# Shaping a minibinder for a bacterial 2Fe-2S ferredoxin-type protein

The target is a bacterial protein containing a 2Fe-2S ferredoxin-type domain.

Target sequence: MYTIKVKFEQKGLEPVTLTGIEPDQSLLEVCLDNGIELHHNCGAVCACSTCHLYVEKGMEHLEELSDKEEDFIDRAINPRLNSRLGCQCVLQDGSGEVEVTLPDQTQFLGE

Starting minibinder, 88 residues: GLPPFSDAEFERLMRDMEAFVRELQDLVDRVGAEEAMRQFDRRVERFYRRHGVSAERFANKEQAVTMKNAERFMTRRFMKRAEAHLLQ

Co-folded model of the target and the binder:
């Protein structure tokens, strides 16, 4: 069981803490299942960069970064050392804490 | 040997490494891709030496995995910049 803390770059959005999260699901799925908006245009495998997020804590609990994922991260807005795609961030067996920040993808707030 | 990075020391390393990635990309623009590529390994080695980076310094799996991903990011951002420069 994981505890997932979701923070937002977009002003006015309070952090959300999700408890009792089971492994073997992606952070994108976790967000969508819990009513947290994370943009995504991936109707299939990792084919876009819109589910981009930053992993602040718990990177070790996520399925390892692949070359394919890195290609799409390069196209994301403001990629950083801790960038991942939410659809590829599958929680591995075990438990722990994961903390992420969702980027402000609106482009309306000072980008 | 040096003790493992504290959380604060590791966070500072990550911030400095992010700045270093920008320096490497700027190098490509300043001296061209071929010269920048000749300097890449030396500059990375100097950065690691300055910050005391070695495998023994990572206090836990989280730091080790984060650093592995950070190294992949650094190399990829540099190589993509150099590649784009060669195609001009």
């Amino acid at each position: 069981m994981y505890t997932i803390k979701v923070k937002f770059e977009q002003k006015g959005l309070e952090p959300v803490t999700l408890t009792g999260i089971e492994p073997d699901q992606s952070l994108l799925e976790v967000c969508l299942d819990n009513g947290i908006e994370l943009h995504h245009n991936c109707g299939a495998v990792c084919a876009c960069s819109t589910c981009h997020l930053y992993v602040e804590k718990g990177m070790e609990h996520l399925e390892e970064l692949s070359d394919k994922e890195e290609d799409f991260i390069d196209r994301a807005i403001n990629p950083r050392l801790n960038s991942r795609l939410g659809c590829q961030c599958v929680l591995q067996d075990g438990s722990g804490e994961v903390e992420v920040t969702l980027p402000d993808q609106t482009q309306f707030l000072g980008e | 040997g040096l003790p493992p990075f504290s959380d604060a020391e590791f966070e500072r390393l990550m911030r400095d490494m992010e700045a270093f990635v920008r320096e490497l990309q700027d190098l490509v623009d300043r001296v061209g891709a071929e010269e920048a590529m000749r300097q890449f390994d030396r500059r990375v080695e100097r950065f690691y030496r300055r910050h005391g980076v070695s495998a023994e310094r990572f206090a836990n799996k989280e730091q080790a995995v984060t650093m592995k991903n950070a190294e992949r990011f650094m190399t990829r951002r540099f190589m993509k910049r150099a590649e784009a420069h060669l195609l001009q």

The target site combines acidic side chains (Glu60, Glu64, Asp67, Glu70, Asp71, Asp74), hydrophobic ones (Met59, Leu65), a strand from Val55 to Lys57 and a loop carrying Pro79, Arg80 and Leu81. The binder meets it mainly through helix 3, with help from helix 1.

All structures and outcomes here are computed, and none is measured. Each round changes the best binder so far, called the baseline.

## Round 1: methionine in place of Val65

Q: Binder Val65, on helix 3, rests against target Met59 and Glu60. In the computational model, does methionine here tighten or loosen the complex?

A: It loosens the modelled complex greatly, so valine stays. No reliable bound arrangement emerges; perhaps the longer side chain does not fit.

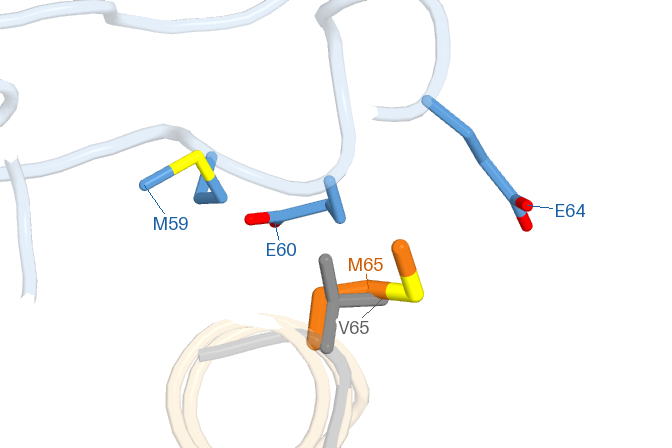
Methionine in place of Val65 near target Met59, Glu60 and Glu64, with the old side chain gray, the new one orange and target residues blue. These views use one predicted model apiece and draw its polar contacts as dashes; a bond that most other predictions lack is treated as absent in the text.

## Round 2: tyrosine in place of Asn69

Q: Binder Asn69, on helix 3, touches target Leu65. Can you say whether tyrosine raises predicted binding?

A: It does, and Tyr69 joins the baseline. It lies against target Met59 and Leu65 and hydrogen-bonds to the Leu65 backbone, so it probably helps by pairing hydrophobic cover with a polar anchor. Elsewhere, binder Arg77 and Lys80 gain salt bridges to target Asp74 and Asp71 respectively, while binder Arg72 loses some packing.

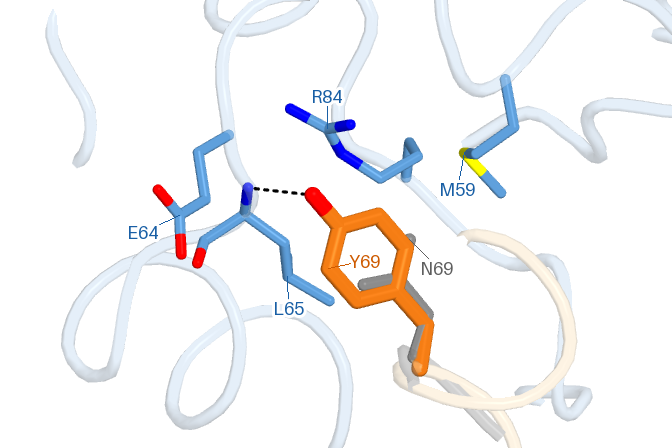
Tyrosine in place of Asn69, with target Met59, Glu64, Leu65 and Arg84.

## Round 3: isoleucine in place of Glu18, asparagine in place of Tyr69

Q: Binder Glu18, on helix 1, touches target Arg80 and Leu81; binder Tyr69 covers target Met59 and Leu65. Claim: isoleucine at 18 with asparagine at 69 makes a better predicted binder. Agree or disagree?

A: Disagree; it is predicted to bind far worse, and both changes are dropped. The model cannot place it with confidence. Undoing the tyrosine's gain probably contributes, but isoleucine is not tested alone.

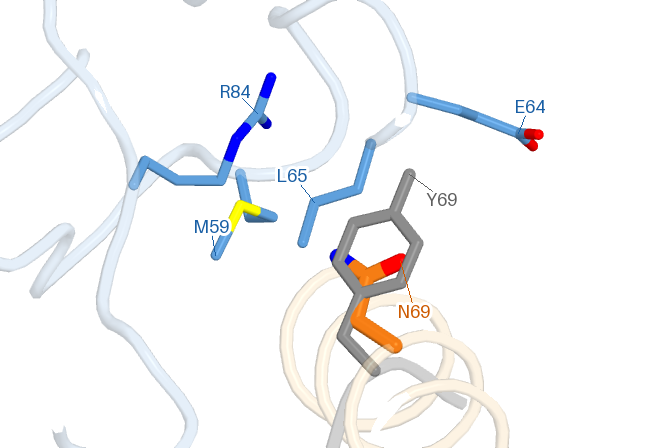
Asparagine in place of Tyr69, with target Met59, Glu64, Leu65 and Arg84.

## Round 4: tyrosine in place of Thr66

Q: Binder Thr66, on helix 3, only grazes target Met59. True or false: tyrosine here would boost computed affinity?

A: True, computed affinity goes up, and Tyr66 is kept. It leans on target Lys57 and Met59 and hydrogen-bonds to the backbone of Val55, Glu56, Lys57 and Met59. It seems to span a gap that threonine cannot.

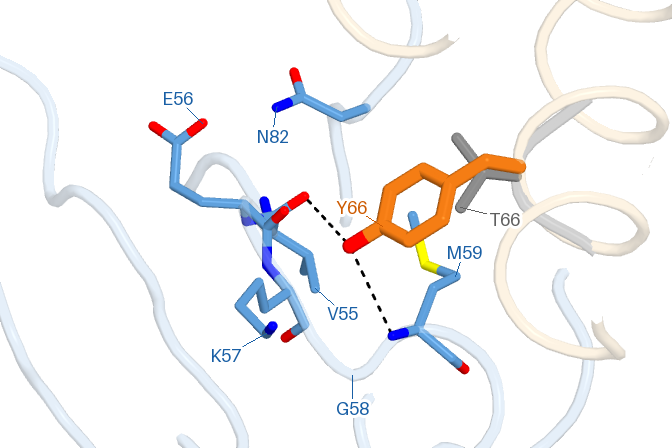
Tyrosine in place of Thr66, with target Val55 through Met59 and Asn82.

## Round 5: phenylalanine in place of Tyr66

Q: Binder Tyr66 both packs against the target and hydrogen-bonds to its backbone. Does the phenylalanine variant show enhanced predicted affinity over the baseline?

A: No, predicted affinity is diminished, and tyrosine stays. The ring touches target Val55 and Met59, but the hydrogen bonds vanish. Since phenylalanine lacks only the hydroxyl, those bonds probably account for the difference.

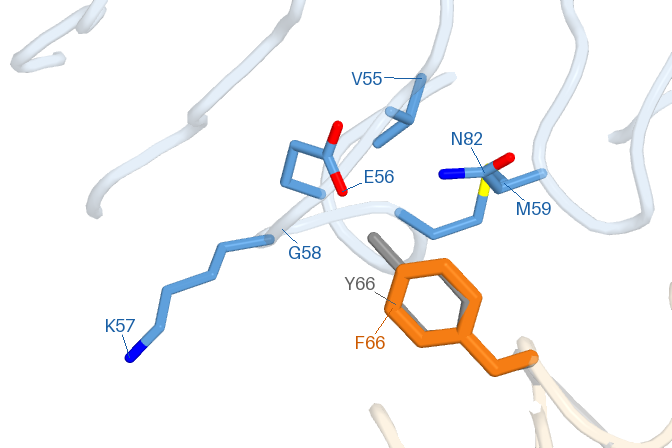
Phenylalanine in place of Tyr66, with target Val55 through Met59 and Asn82.

## Round 6: tryptophan in place of Tyr69

Q: Binder Tyr69 now touches target Met59, Glu64 and Leu65. Does tryptophan tighten or loosen the modelled complex?

A: It loosens it sharply, leaving no convincing bound structure, and is discarded. The double ring may be too bulky, and it cannot put a hydrogen-bond donor where tyrosine does.

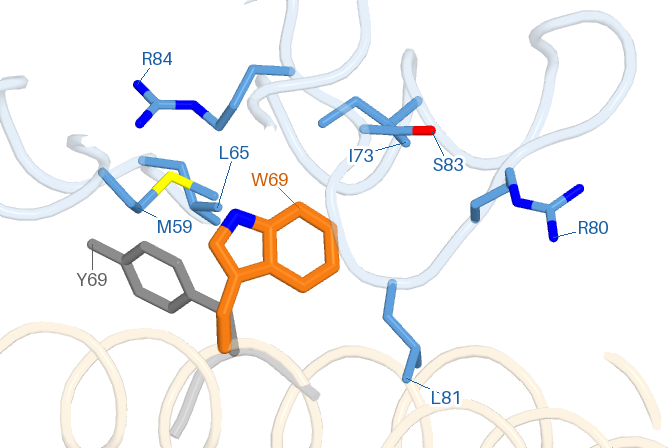
Tryptophan in place of Tyr69, with target residues including Met59, Leu65, Ile73 and Leu81.

## Round 7: glutamate in place of Met17

Q: Binder Met17, on helix 1, just brushes target Leu81. Would you say glutamate here raises predicted binding?

A: It doesn't; it lowers predicted binding greatly, so methionine remains. The binder's placement becomes uncertain. A charge beside the hydrophobic leucine may be costly, or methionine may support the binder's own fold.

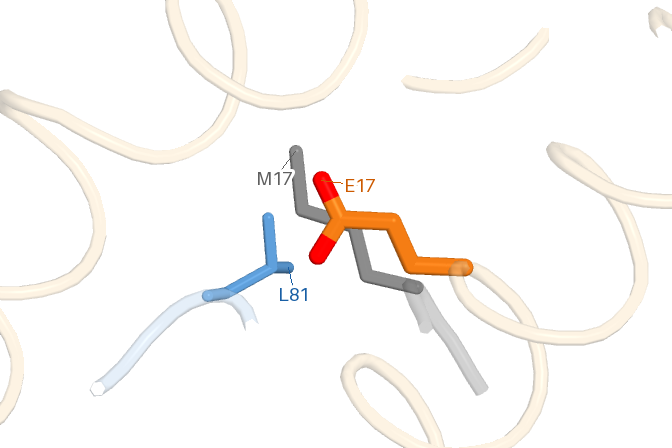
Glutamate in place of Met17, with target Leu81.

## Round 8: asparagine in place of Tyr69

Q: Binder Tyr69 lies across target Met59, Glu64 and Leu65. Claim: with binder Tyr66 present, restoring asparagine alone beats the baseline in the model. Agree or disagree?

A: Disagree; modelled binding is far worse, and Tyr69 stays. Asparagine touches only target Leu65 and makes no backbone hydrogen bond. Apparently the binder's other tyrosine cannot make up for that loss.

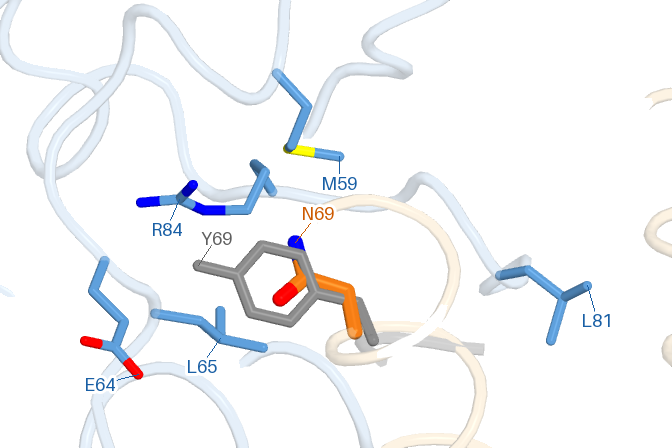
Asparagine in place of Tyr69, with target Met59, Glu64, Leu65, Leu81 and Arg84.

## Round 9: glutamate in place of Arg72, alanine in place of Arg76

Q: On helix 3, binder Arg72 forms salt bridges with target Asp67 and Glu70 and hydrogen-bonds to the Leu65 backbone. Binder Arg76 pairs with target Glu70 and Asp74. True or false: glutamate at 72 with alanine at 76 would boost expected affinity?

A: False; expected affinity falls steeply, and both arginines stay. No dependable complex emerges. Removing positive charges and adding a negative one opposite an acidic patch is the likely cause, though the changes cannot be judged separately.

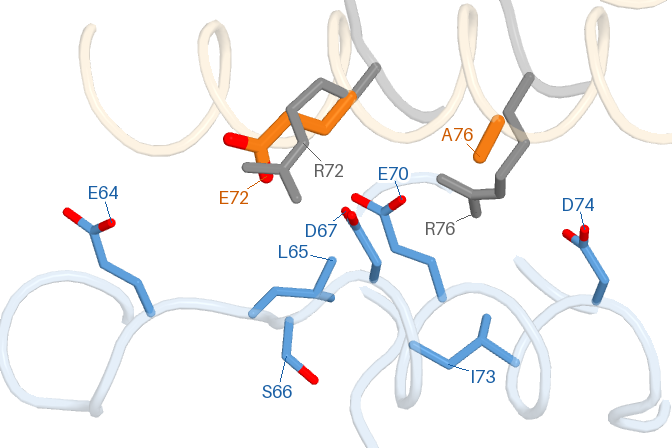
Glutamate in place of Arg72 and alanine in place of Arg76, with target residues including Leu65, Asp67, Glu70 and Asp74.

## Round 10: glutamate in place of both Gln39 and Arg49

Q: Binder Gln39 and Arg49, on helix 2, make no consistent contact with the target. Does the variant with glutamate at both show enhanced predicted affinity?

A: Yes, predicted affinity is enhanced, and both changes enter the baseline. Neither glutamate steadily touches the target, so the contacts do not explain the gain, and neither change can take the credit alone.

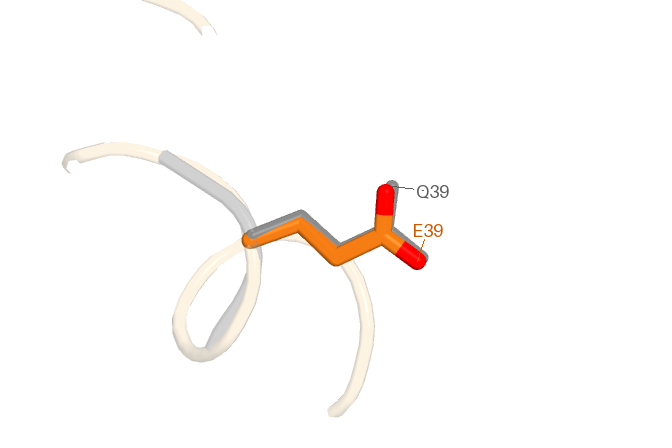
Glutamate in place of Gln39, with no target residue near enough to draw.

## Round 11: alanine in place of Val65

Q: Binder Val65 sits against target Met59 and Glu60. In the model, does alanine tighten or loosen the complex?

A: It loosens the modelled complex greatly, and valine is retained. Alanine reaches the same residues but presumably fills the space less well; binder Lys80 also loses its hold on target Asp74. Taken with the methionine result, this suggests a narrow size preference.

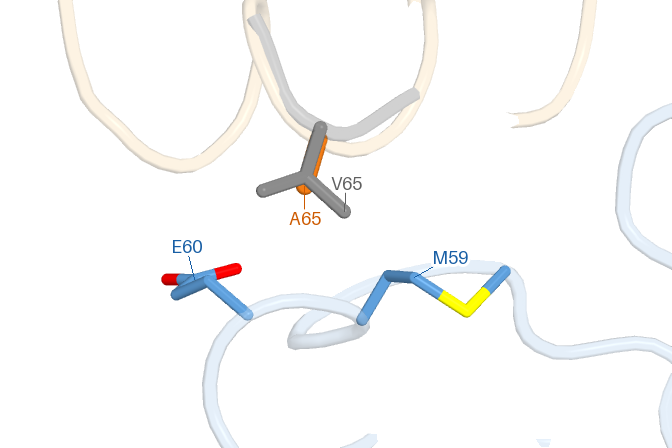
Alanine in place of Val65, with target Met59 and Glu60.

## Round 12: serine in place of Tyr69

Q: Binder Tyr69 covers target Met59, Glu64 and Leu65 and bonds to the Leu65 backbone. Can you say whether serine raises computed binding?

A: It doesn't; computed binding drops sharply, and the baseline holds. Serine hydrogen-bonds to the backbone of target Leu81 instead, and the packing disappears. A hydroxyl seems insufficient without the ring's reach and surface.

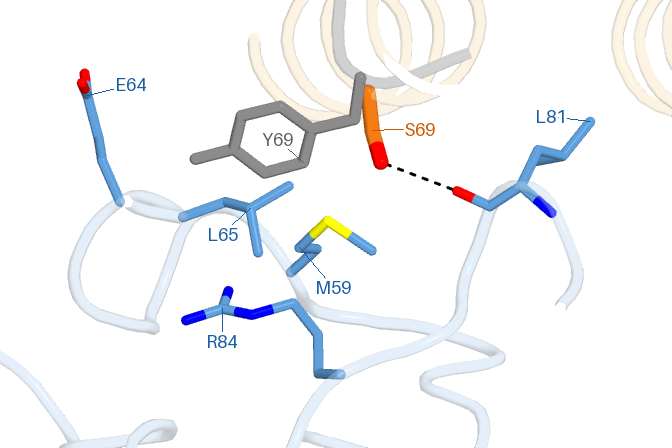
Serine in place of Tyr69, with target Met59, Glu64, Leu65, Leu81 and Arg84.

## Round 13: leucine in place of Met14, asparagine in place of Tyr69

Q: Binder Met14, on helix 1, touches target Leu81; binder Tyr69 meets target Met59, Glu64 and Leu65. Claim: leucine at 14 with asparagine at 69 gives a better predicted binder. Agree or disagree?

A: Disagree; predicted binding is far worse, and neither change is kept. Leucine preserves the contact with target Leu81, while asparagine reaches only target Leu65. Round 8 suggests that losing tyrosine is enough to explain this, leaving leucine's effect unknown.

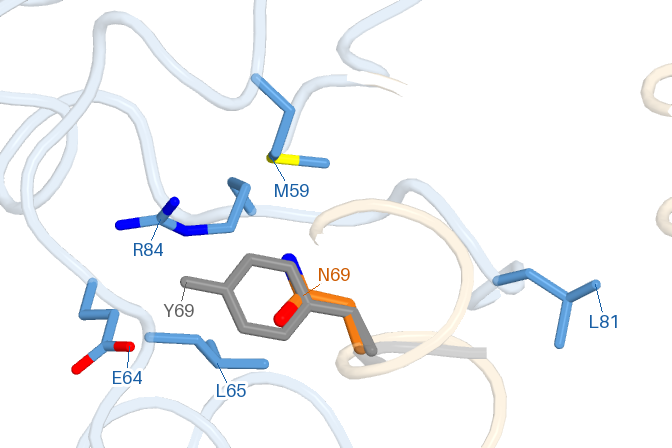
Asparagine in place of Tyr69, beside target Met59, Glu64, Leu65, Leu81 and Arg84.

## Round 14: lysine in place of Glu62

Q: Binder Glu62, on helix 3, hydrogen-bonds to the backbone of target Gly58 and lies against the similarly charged target Glu60. True or false: lysine would boost predicted affinity?

A: False; predicted affinity goes far down, so glutamate stays. Lysine touches target Glu60 without forming a salt bridge, the backbone bond disappears, and binder Lys61 loses its contact. That hydrogen bond may be worth more than relief from repulsion.

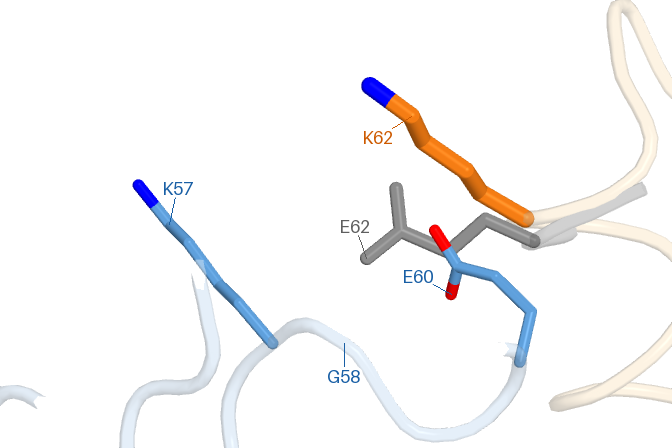
Lysine in place of Glu62, with target Lys57, Gly58 and Glu60.

## Round 15: arginine in place of Ala70

Q: Binder Ala70, on helix 3, rests on target Leu81. Does the arginine variant show enhanced modelled affinity?

A: No, modelled affinity is greatly diminished, and alanine remains. No trustworthy bound structure results, plausibly because a long, charged side chain cannot fit against the leucine.

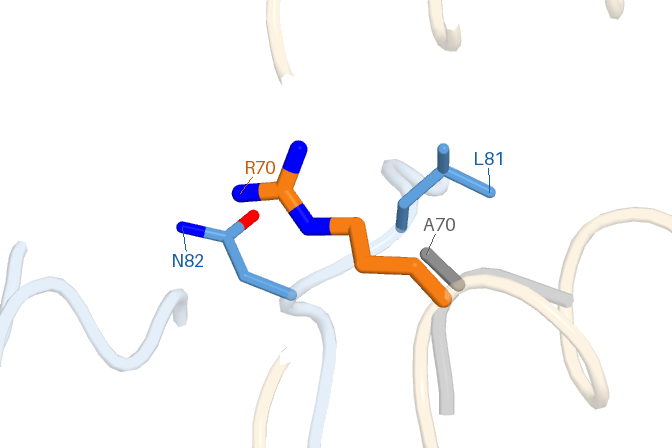
Arginine in place of Ala70, with target Leu81 and Asn82.

## Round 16: histidine in place of Lys61

Q: Binder Lys61, on helix 3, lies against target Glu60. Does histidine tighten or loosen the computed complex?

A: It loosens it, so lysine stays. Histidine still touches target Glu60, and binder Arg76 even gains a salt bridge to target Asp71, so the contacts offer little explanation. A mostly neutral histidine may suit the acidic neighbor less well.

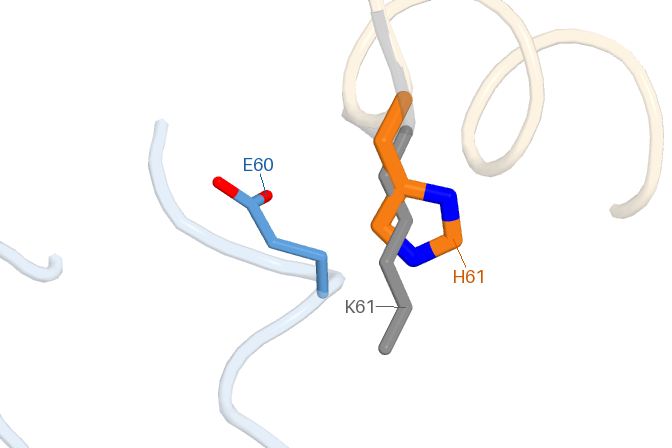
Histidine in place of Lys61, with target Glu60.

## Round 17: isoleucine in place of Phe73

Q: Binder Phe73, on helix 3, nestles against target Pro79, Arg80 and Leu81. Would you say isoleucine raises predicted binding?

A: It doesn't; it lowers predicted binding greatly, and phenylalanine stays. The model finds no secure placement, suggesting that a smaller, branched side chain cannot replace the broad ring on this loop.

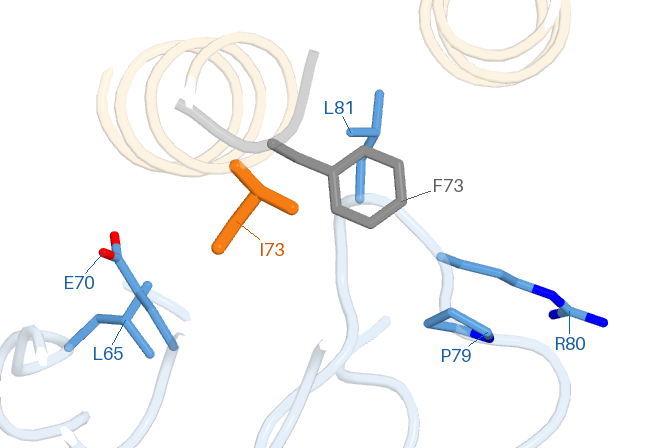
Isoleucine in place of Phe73, with target Leu65, Glu70, Pro79, Arg80 and Leu81.

## What this target wants from a binder

The best design is the baseline from round 10, carrying Glu39, Glu49, Tyr66 and Tyr69. It is predicted to bind far better than the start, and its interface is modelled with confidence.

Final sequence: GLPPFSDAEFERLMRDMEAFVRELQDLVDRVGAEEAMREFDRRVERFYERHGVSAERFANKEQAVYMKYAERFMTRRFMKRAEAHLLQ

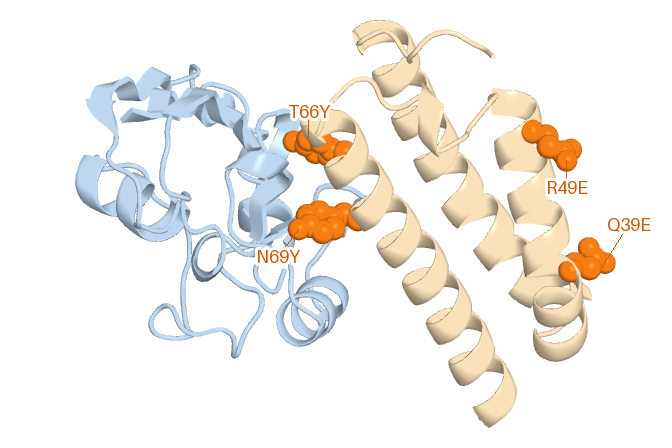
The whole final complex, with the target pale blue, the binder pale orange and side chains that differ from the start as orange spheres.

The predictions favor a helix presenting tyrosines at binder positions 66 and 69, whose rings pack around target Met59 while their hydroxyls reach the target backbone. They also favor closely fitted hydrophobic side chains on the binder: valine at 65, then alanine at 70, phenylalanine at 73 and methionine at 17 around target Leu81.

Among charged groups, they favor binder Arg72 and Arg76, tested only together, facing target Asp67, Glu70 and Asp74. Binder Lys61 is preferred beside target Glu60, as is binder Glu62 with its backbone hydrogen bond. The helix 2 glutamates are favored as a pair, for reasons that remain unclear.

In the binder, the predictions argue against shrinking or enlarging residues 65 and 69, removing the hydroxyl at 66 or the ring at 73, placing a charge at 17 or 70, and reversing the charge at 62 merely because an acid lies nearby.